# An antibody Fv against a Striga TF-B3 domain-containing protein

Target, a TF-B3 domain-containing protein from Striga: MPAPLKRFFTVISNPGSRTMRLPLGLVHEYMLLVPLQCTLTTREGRTYEVTIRGNGEWIAFDEGWADFVAAEDIKSEYYLWFDRNSLREFVVTVIEENAVERKPSFLLP

Starting Fv, numbered sequentially along each chain: VH: QITLKESGPTLVKPTQTLTLTCTFSGFSLSKNDPQASWIRQPPGKALEWLASIFDDDEKDYNPSLKSRLTVTKDTSKNQVVLTMTNMDPVDTATYYCARMYRRRLDYWGQGTLVTVSS VL: DIQMTQSPSSLSTSVGDRVTITCRASQDIKKYLAWYQQKPGKAPKLLIYDATKLQSGVASRFSGSGSGTDFTFTISSLQPEDVATYFCQQDRGKTWTFGQGTKLEIK

Structure prediction before any mutation:
Amino acid sequence: MPAPLKRFFTVISNPGSRTMRLPLGLVHEYMLLVPLQCTLTTREGRTYEVTIRGNGEWIAFDEGWADFVAAEDIKSEYYLWFDRNSLREFVVTVIEENAVERKPSFLLP
Amino acid sequence: QITLKESGPTLVKPTQTLTLTCTFSGFSLSKNDPQASWIRQPPGKALEWLASIFDDDEKDYNPSLKSRLTVTKDTSKNQVVLTMTNMDPVDTATYYCARMYRRRLDYWGQGTLVTVSS
Amino acid sequence: DIQMTQSPSSLSTSVGDRVTITCRASQDIKKYLAWYQQKPGKAPKLLIYDATKLQSGVASRFSGSGSGTDFTFTISSLQPEDVATYFCQQDRGKTWTFGQGTKLEIK
């Protein structure tokens, strides 16, 4: 059975950034594919189109990233956890600065 | 309140190098460096983007001027610095710095007029 | 590079009138267009970003519309303090260009 795609997380230090660098450990997976159109989907099912750009030294979410940050009200010191369903499909878990996930509101005791 | 202020010489002779400094004030303490763009406006003419510097130290330059431009920053002073070589009278303009927030230039300095003449 | 062409280059109208300024990009810039106001002797002020979104602190009489290559900026009811030059700017990618400006005056 093929291994699942590796997951990663990041800390948002500047919500005013135009882009977000992806972990250097992923450069080899994307460097020959950039520019690559991708999707980010929150656990609530909201979907955003983003582009990965870069080269053999770095890769980043570029076009669409600032839209995601603005629409989801991502703030400084939030943590984003990324699960990849494919090289182009990311599920994003938003974790607030207190280290607690922003959960769907339908969960009842 | 975020404010920006351009500083540097107002008169430059042809062939000299211009150095302008943009100082940010009222910016909350941040892990990231200032992000800014430099834009100029010749008297009575349109705005022309010169260069941008990002919080990840990437830089973009206007291709028609790239060989003459360098943008750097000094995070300890909340400053962004533009250097433009080989000044010519056609470079006479008001030079602005502007803060970049995401994809937009939301705060601008008041500008500084730089005159290039003998 | 992406050229931005504004129309008209100047406009004279009356207080209370609806003002419309257009901006055309030489290639598709999707929604990545901003509108600025520049009063005489002052720096530009951001009014509209992402073609349609009002910047914080900007009066609601200002609006923007369009996508792709054709964009419109509107002042619903012109006020005396709106005398200025208005510029569009594309911000798709890392190279930026401005329109040549539209000078707005009151009769």

All structures and binding outcomes here come from computation, and none has been measured.

## The target's S13–R18 loop and its surroundings

The first mutant, H:Q35H in CDR-H1, is a large predicted loss against the starting parent. (H: and L: mark the heavy and light chains; target residues have no prefix.) The glutamine hydrogen-bonds to the backbone of G16, while the mutant has no reliable binding pose. A rigid ring may be unable to reproduce the amide's reach and direction.

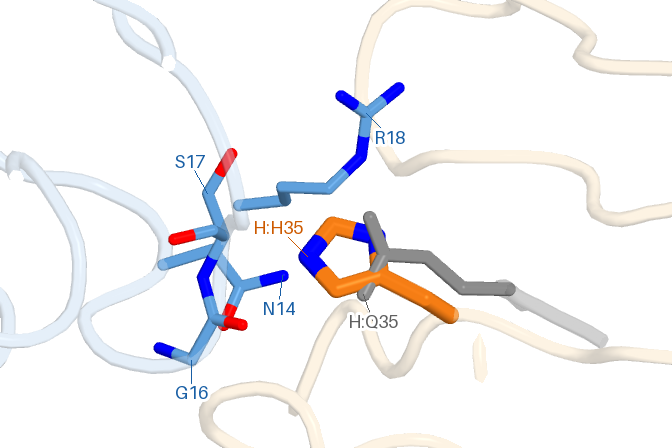
H:Q35H near G16 and S17, with the old side chain gray, the new one orange and target residues blue. Dashes in these pictures mark polar contacts in a single prediction; some don't hold up in repeat predictions, and the text doesn't count them.

Pairing H:Q35N with L:G93N in CDR-L3 also comes out far behind in the prediction, with no dependable pose. Asparagine keeps the amide but may fall short of G16. L:G93, whose backbone bonds to R18, may have little room for a side chain. Either mutation could be responsible.

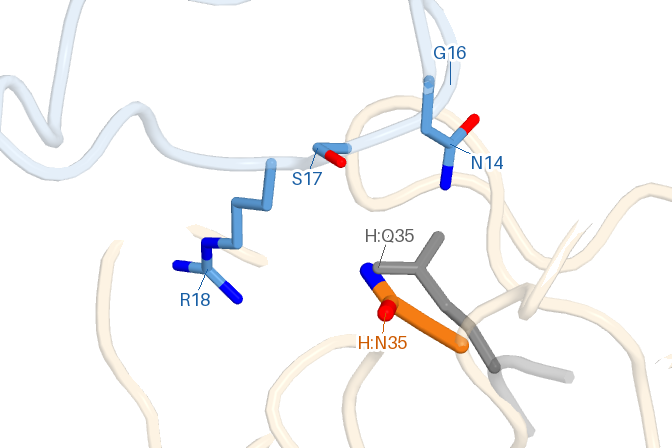
H:Q35N laid onto the parent's pose, near G16 and R18.

For H:D56T, H:Y101F, L:K31I and L:D91K together, predicted affinity is much lower. The mutant, which cannot be placed with confidence, removes the charges behind the H:D56–R21 and L:K31–D67 salt bridges. It also takes the hydroxyl off a ring lying against G16 and puts a positive charge near R18. The charge changes are plausible causes, though none is isolated.

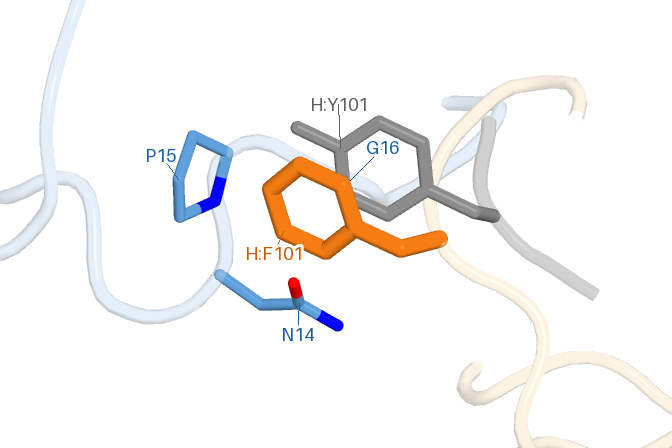
H:Y101F beside N14, P15 and G16.

H:N32Q in CDR-H1 leaves predicted affinity about the same, and the parent stays. The longer amide rests against N14, which asparagine only grazes. Elsewhere, an H:D60–R18 salt bridge and an L:Y32–D67 hydrogen bond appear while the backbones of L:D91 and L:G93 release R18, possibly an even trade.

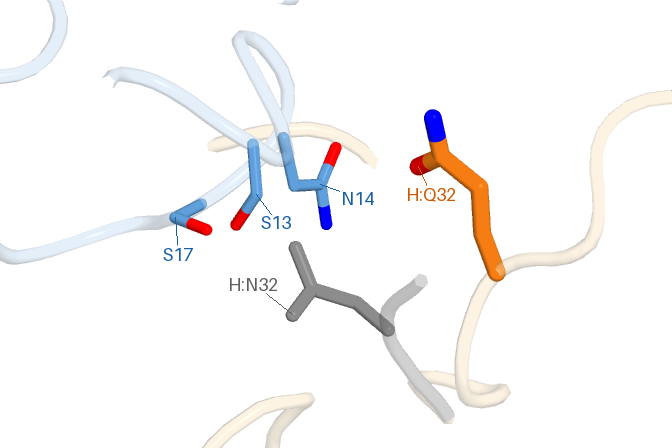
H:N32Q beside S13, N14 and S17.

Combining H:D55S with L:G93W is expected to reduce affinity sharply, and the pose becomes uncertain. In CDR-H2, H:D55 hydrogen-bonds to N14 and S17, a span that serine may not cover. Tryptophan, meanwhile, could crowd the spot where the glycine backbone approaches R18.

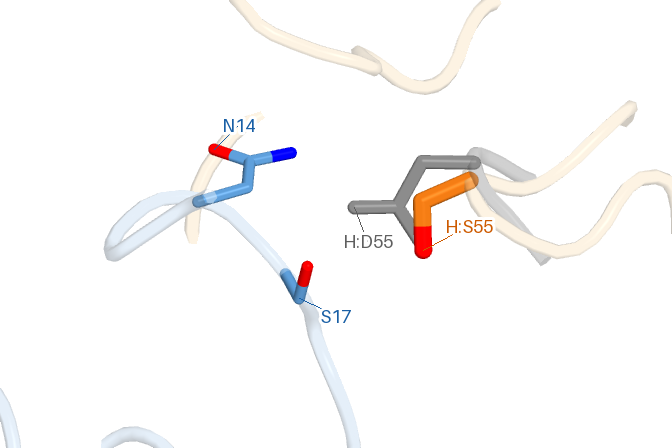
H:D55S overlaid on the parent's pose, with N14 and S17.

## CDR-L1, CDR-H3 and the target's E63–A70 stretch

L:Y32F alone brings a large predicted loss. The parent's CDR-L1 tyrosine lies against E63, and without its hydroxyl no convincing pose emerges. That group may be needed as a polar partner in this acidic patch, as the bond to D67 in the H:N32Q mutant suggests.

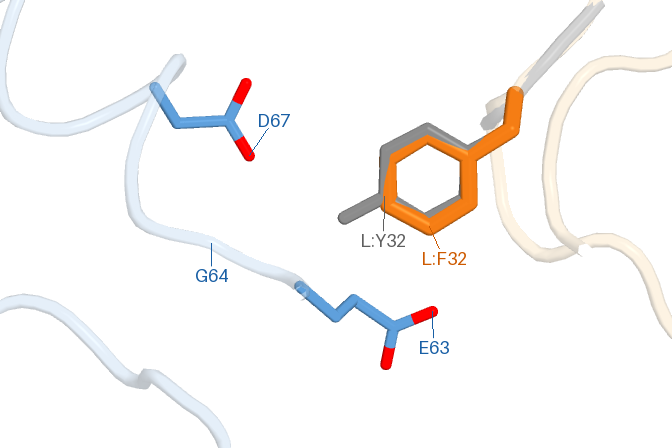
L:Y32F placed on the parent's pose, near E63, G64 and D67.

With H:R102H in CDR-H3, the prediction is level with the parent, so arginine is kept. Histidine preserves the hydrogen bonds to the P15 and G16 backbones and the packing against G16 and A66, but loses A70. R18 again exchanges the CDR-L3 backbone for H:D60. Arginine's charge appears dispensable here.

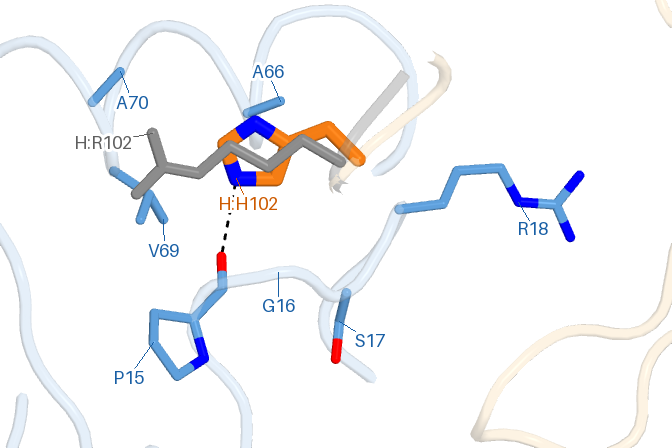
H:R102H among P15, G16, A66 and A70.

The mutant carrying H:N32F, H:R102Y, L:R92H and L:G93L falls far behind in the prediction. It gives up the arginine that pairs with E63 and adds rings or bulk near N14, G16 and R18. With no trustworthy pose, the contacts cannot say which change matters.

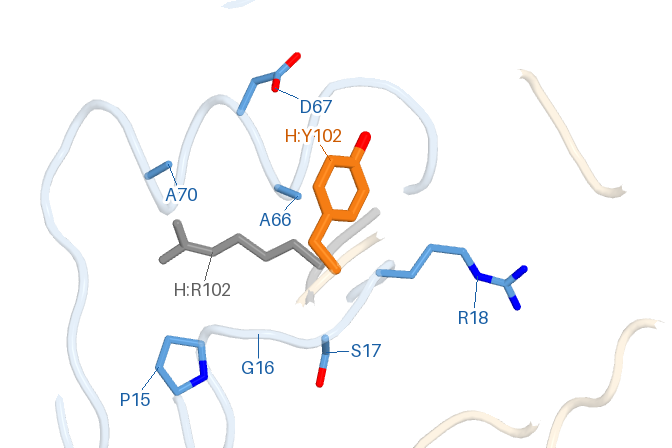
H:R102Y with P15, G16, A66 and D67.

## CDR-L3 and the first CDR of each chain

L:K94Q is a predicted gain and becomes the parent. Lysine has no stable target contact, whereas glutamine lies against R53 and hydrogen-bonds to D62, a mixed-charge patch that suits an amide able to both donate and accept. The shifts around R18 and D67 match those of the neutral H:N32Q mutant, so the new local contacts are the likelier explanation.

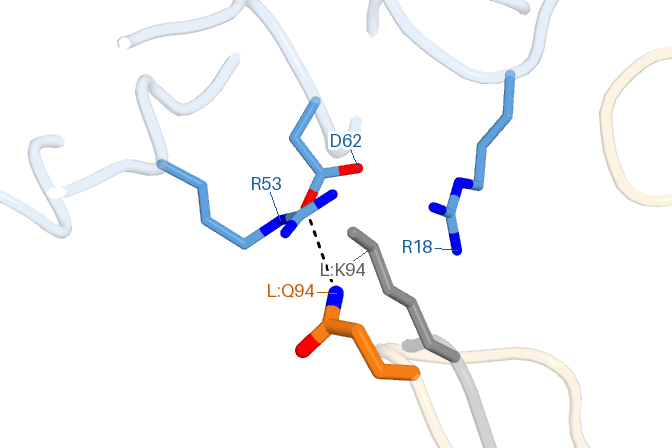
L:K94Q with R18, R53 and D62.

On this parent, L:G93R makes predicted affinity much lower. Glycine now only brushes R18, and arginine brings a positive charge close to R53. New contacts from H:Q35 to S17 and R18 do not compensate. Repulsion may contribute, but the earlier losses with uncharged replacements, though confounded, also fit a need for glycine's size or flexibility.

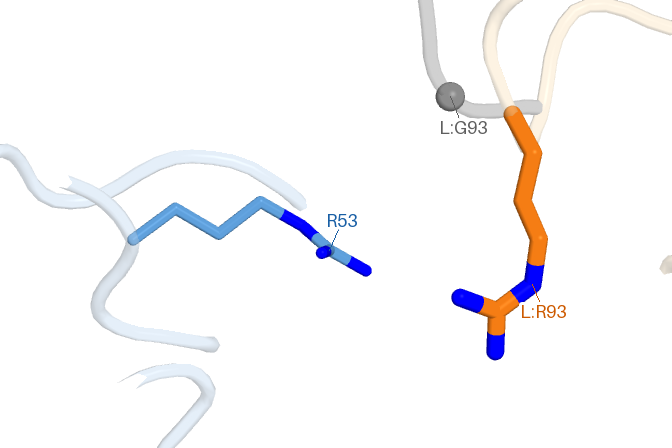
L:G93R beside R53.

H:N32Y with L:K31H comes out ahead in the prediction, and both are carried forward. Tyrosine keeps asparagine's bond to the S13 backbone and loses the one to N14, but spreads across S13, N14 and P15 and bonds to S76. Histidine replaces the salt bridge to D67 with a hydrogen bond, and neighboring L:Y32 gains a bond to the G64 backbone. Broader packing may explain the gain, although neither mutation is tested alone.

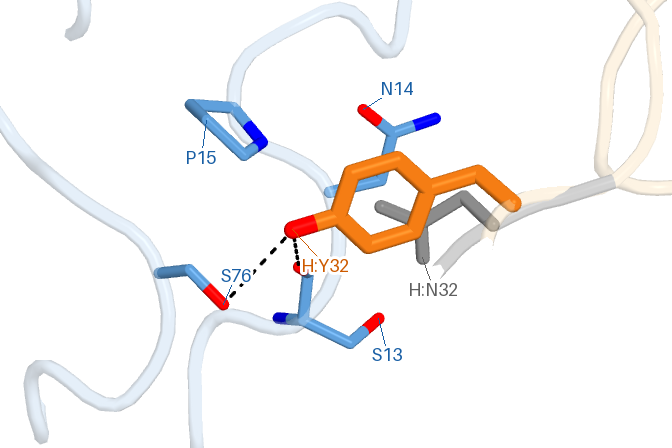
H:N32Y with S13, N14, P15 and S76.

## Around the target's R18 and R53

Together, H:F54Y and H:R103Y are expected to reduce affinity, and the parent stands. Either ring at H:54 lies against R18. At H:103, tyrosine removes a positive charge near R18, contacts R18 and A66, and bonds to the G64 backbone. This looks favorable locally, but H:E58 trades its salt bridges with R18 and R53 for R21, and H:D55 loses its packing against S17, which may outweigh the benefit.

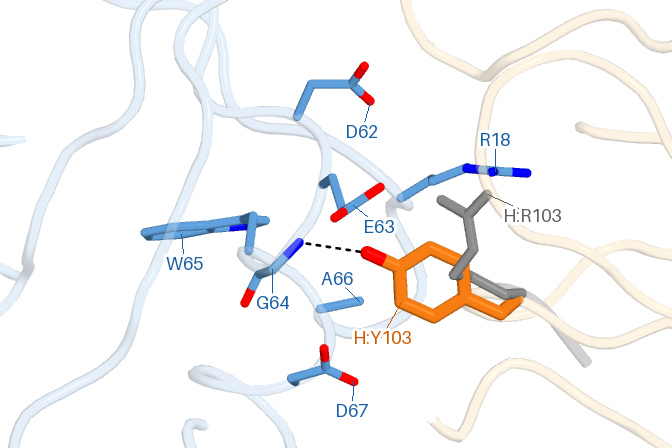
H:R103Y among R18, G64 and A66.

Predicted affinity is also lower for H:S30T, H:F54Y, L:H31K and L:Q94K combined. H:30 makes no lasting contact either way, and H:Y54 adds a hydrogen bond to R18. The restored L:K31 regains its bridge to D67, but L:K94 loses glutamine's contact with R53, and H:E58 again turns to R21. A looser hold on R53 may be the cost.

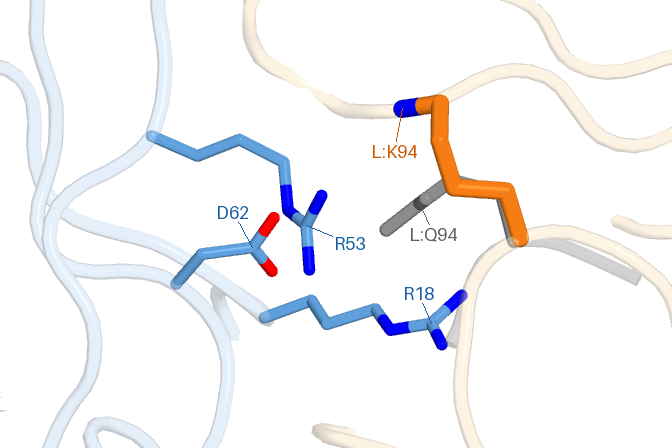
L:Q94K near R18, R53 and D62.

L:Q94R makes little difference to the prediction, so glutamine stays. Arginine still lies against R53, despite bringing like charge near both R53 and R18. This suggests that contact with R53 matters more at L:94 than being uncharged.

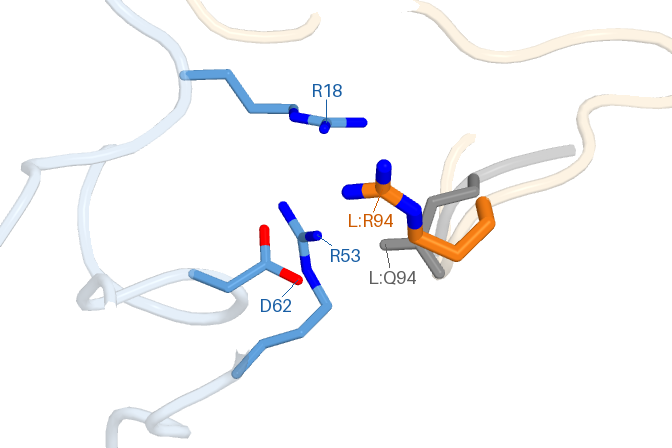
L:Q94R alongside R18, R53 and D62.

H:Y32F, H:F54D, H:D55H and L:R92E jointly give a large predicted loss and no credible pose. L:R92E turns a salt bridge with E63 into likely repulsion. The other mutations remove the hydroxyl near S76, the ring against R18 and the carboxylate that bonds to N14 and S17, so their shares cannot be separated.

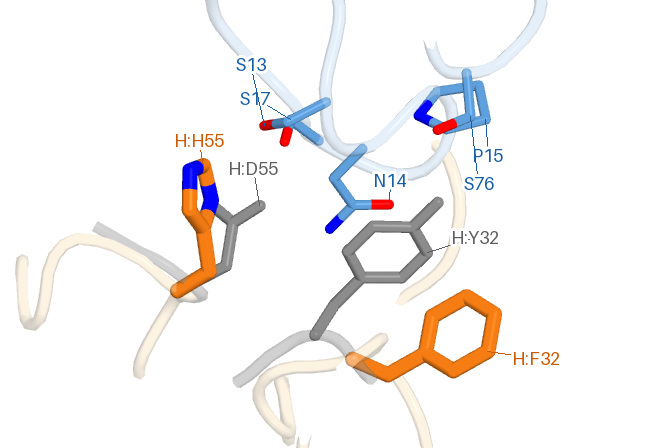
H:Y32F and H:D55H laid onto the parent's pose, with S13, N14, S17 and S76.

The combination of H:F54Y, H:R103Y, L:D91S and L:Q94R is expected to enhance affinity and becomes the parent. H:Y54 stays against R18, while H:Y103 replaces the like-charge approach with packing against R18, A66 and D67 and bonds to the G64 and A66 backbones. L:D91 has no steady contact in the old parent, but the backbones of L:S91 and L:R92 now bond to R18. L:R94 keeps the R53 contact and adds a salt bridge to D62. The H:Y32–S76 bond, H:D55–S17 packing and H:E58–R18 bridge are lost.

On the same parent, the tyrosine pair alone is a predicted loss and L:Q94R alone is neutral. The gain therefore seems to depend on L:D91S or on cooperation among the mutations.

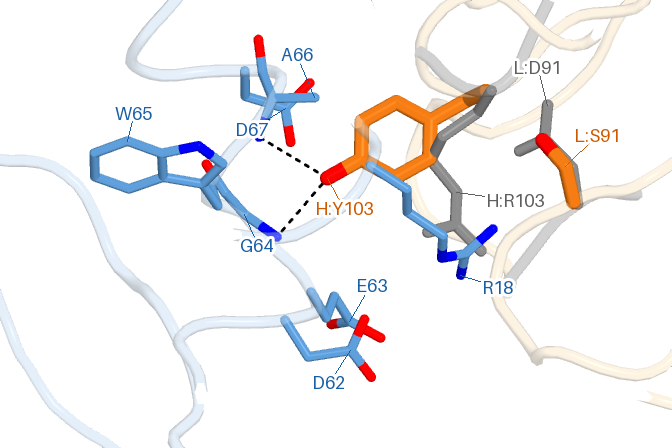
H:R103Y and L:D91S with R18, G64, A66 and D67.

## CDR-H1 at the target's S13–P15 edge

H:Y32H comes out about even in the prediction, and tyrosine is retained. Histidine keeps the packing against S13 and N14 and gives up P15, perhaps offset by a hydrogen bond to the S13 backbone.

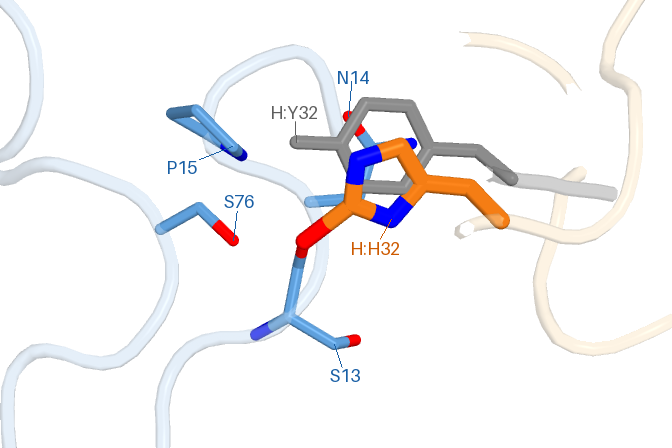
H:Y32H beside S13, N14 and P15.

## The interface as a whole

The best design carries H:N32Y, H:F54Y, H:R103Y, L:K31H, L:D91S and L:K94R. Its modelled interface is confident, and its predicted affinity is far higher than that of the starting Fv.

Final sequence: VH: QITLKESGPTLVKPTQTLTLTCTFSGFSLSKYDPQASWIRQPPGKALEWLASIYDDDEKDYNPSLKSRLTVTKDTSKNQVVLTMTNMDPVDTATYYCARMYRYRLDYWGQGTLVTVSS VL: DIQMTQSPSSLSTSVGDRVTITCRASQDIKHYLAWYQQKPGKAPKLLIYDATKLQSGVASRFSGSGSGTDFTFTISSLQPEDVATYFCQQSRGRTWTFGQGTKLEIK

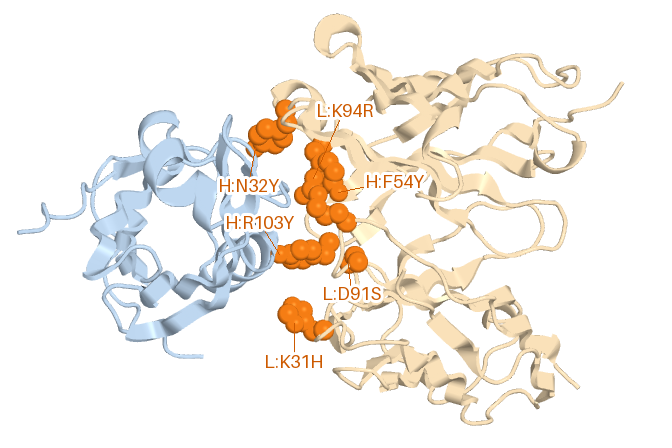
The final complex, with the target pale blue, the binder pale orange and side chains that differ from the start as orange spheres.

Along the target's S13–R18 loop, the predictions favor close packing and hydrogen bonds, many to the backbone. That means glutamine at H:35, tyrosine or histidine at H:32, and arginine or histidine at H:102. H:D55 and H:Y101 also hold this loop, though neither is tested alone. Around R18, tyrosines at H:54 and H:103 come out ahead only in the company of L:S91 and L:R94.

The acidic D62, E63 and D67 surface is best met in these models by hydrogen-bond donors and positive charges: L:K30, L:H31, L:R92 and the hydroxyl of L:Y32, with glutamine or arginine at L:94 also reaching R53. The acids H:D56 and H:E58 complement R21 and R53.

The predictions argue against replacing H:Q35, removing the L:Y32 hydroxyl or giving L:G93 a sizable side chain, and less directly against losing the charge of L:R92. They also favor judging mutations around R18 in combination, since better local contacts can accompany losses elsewhere.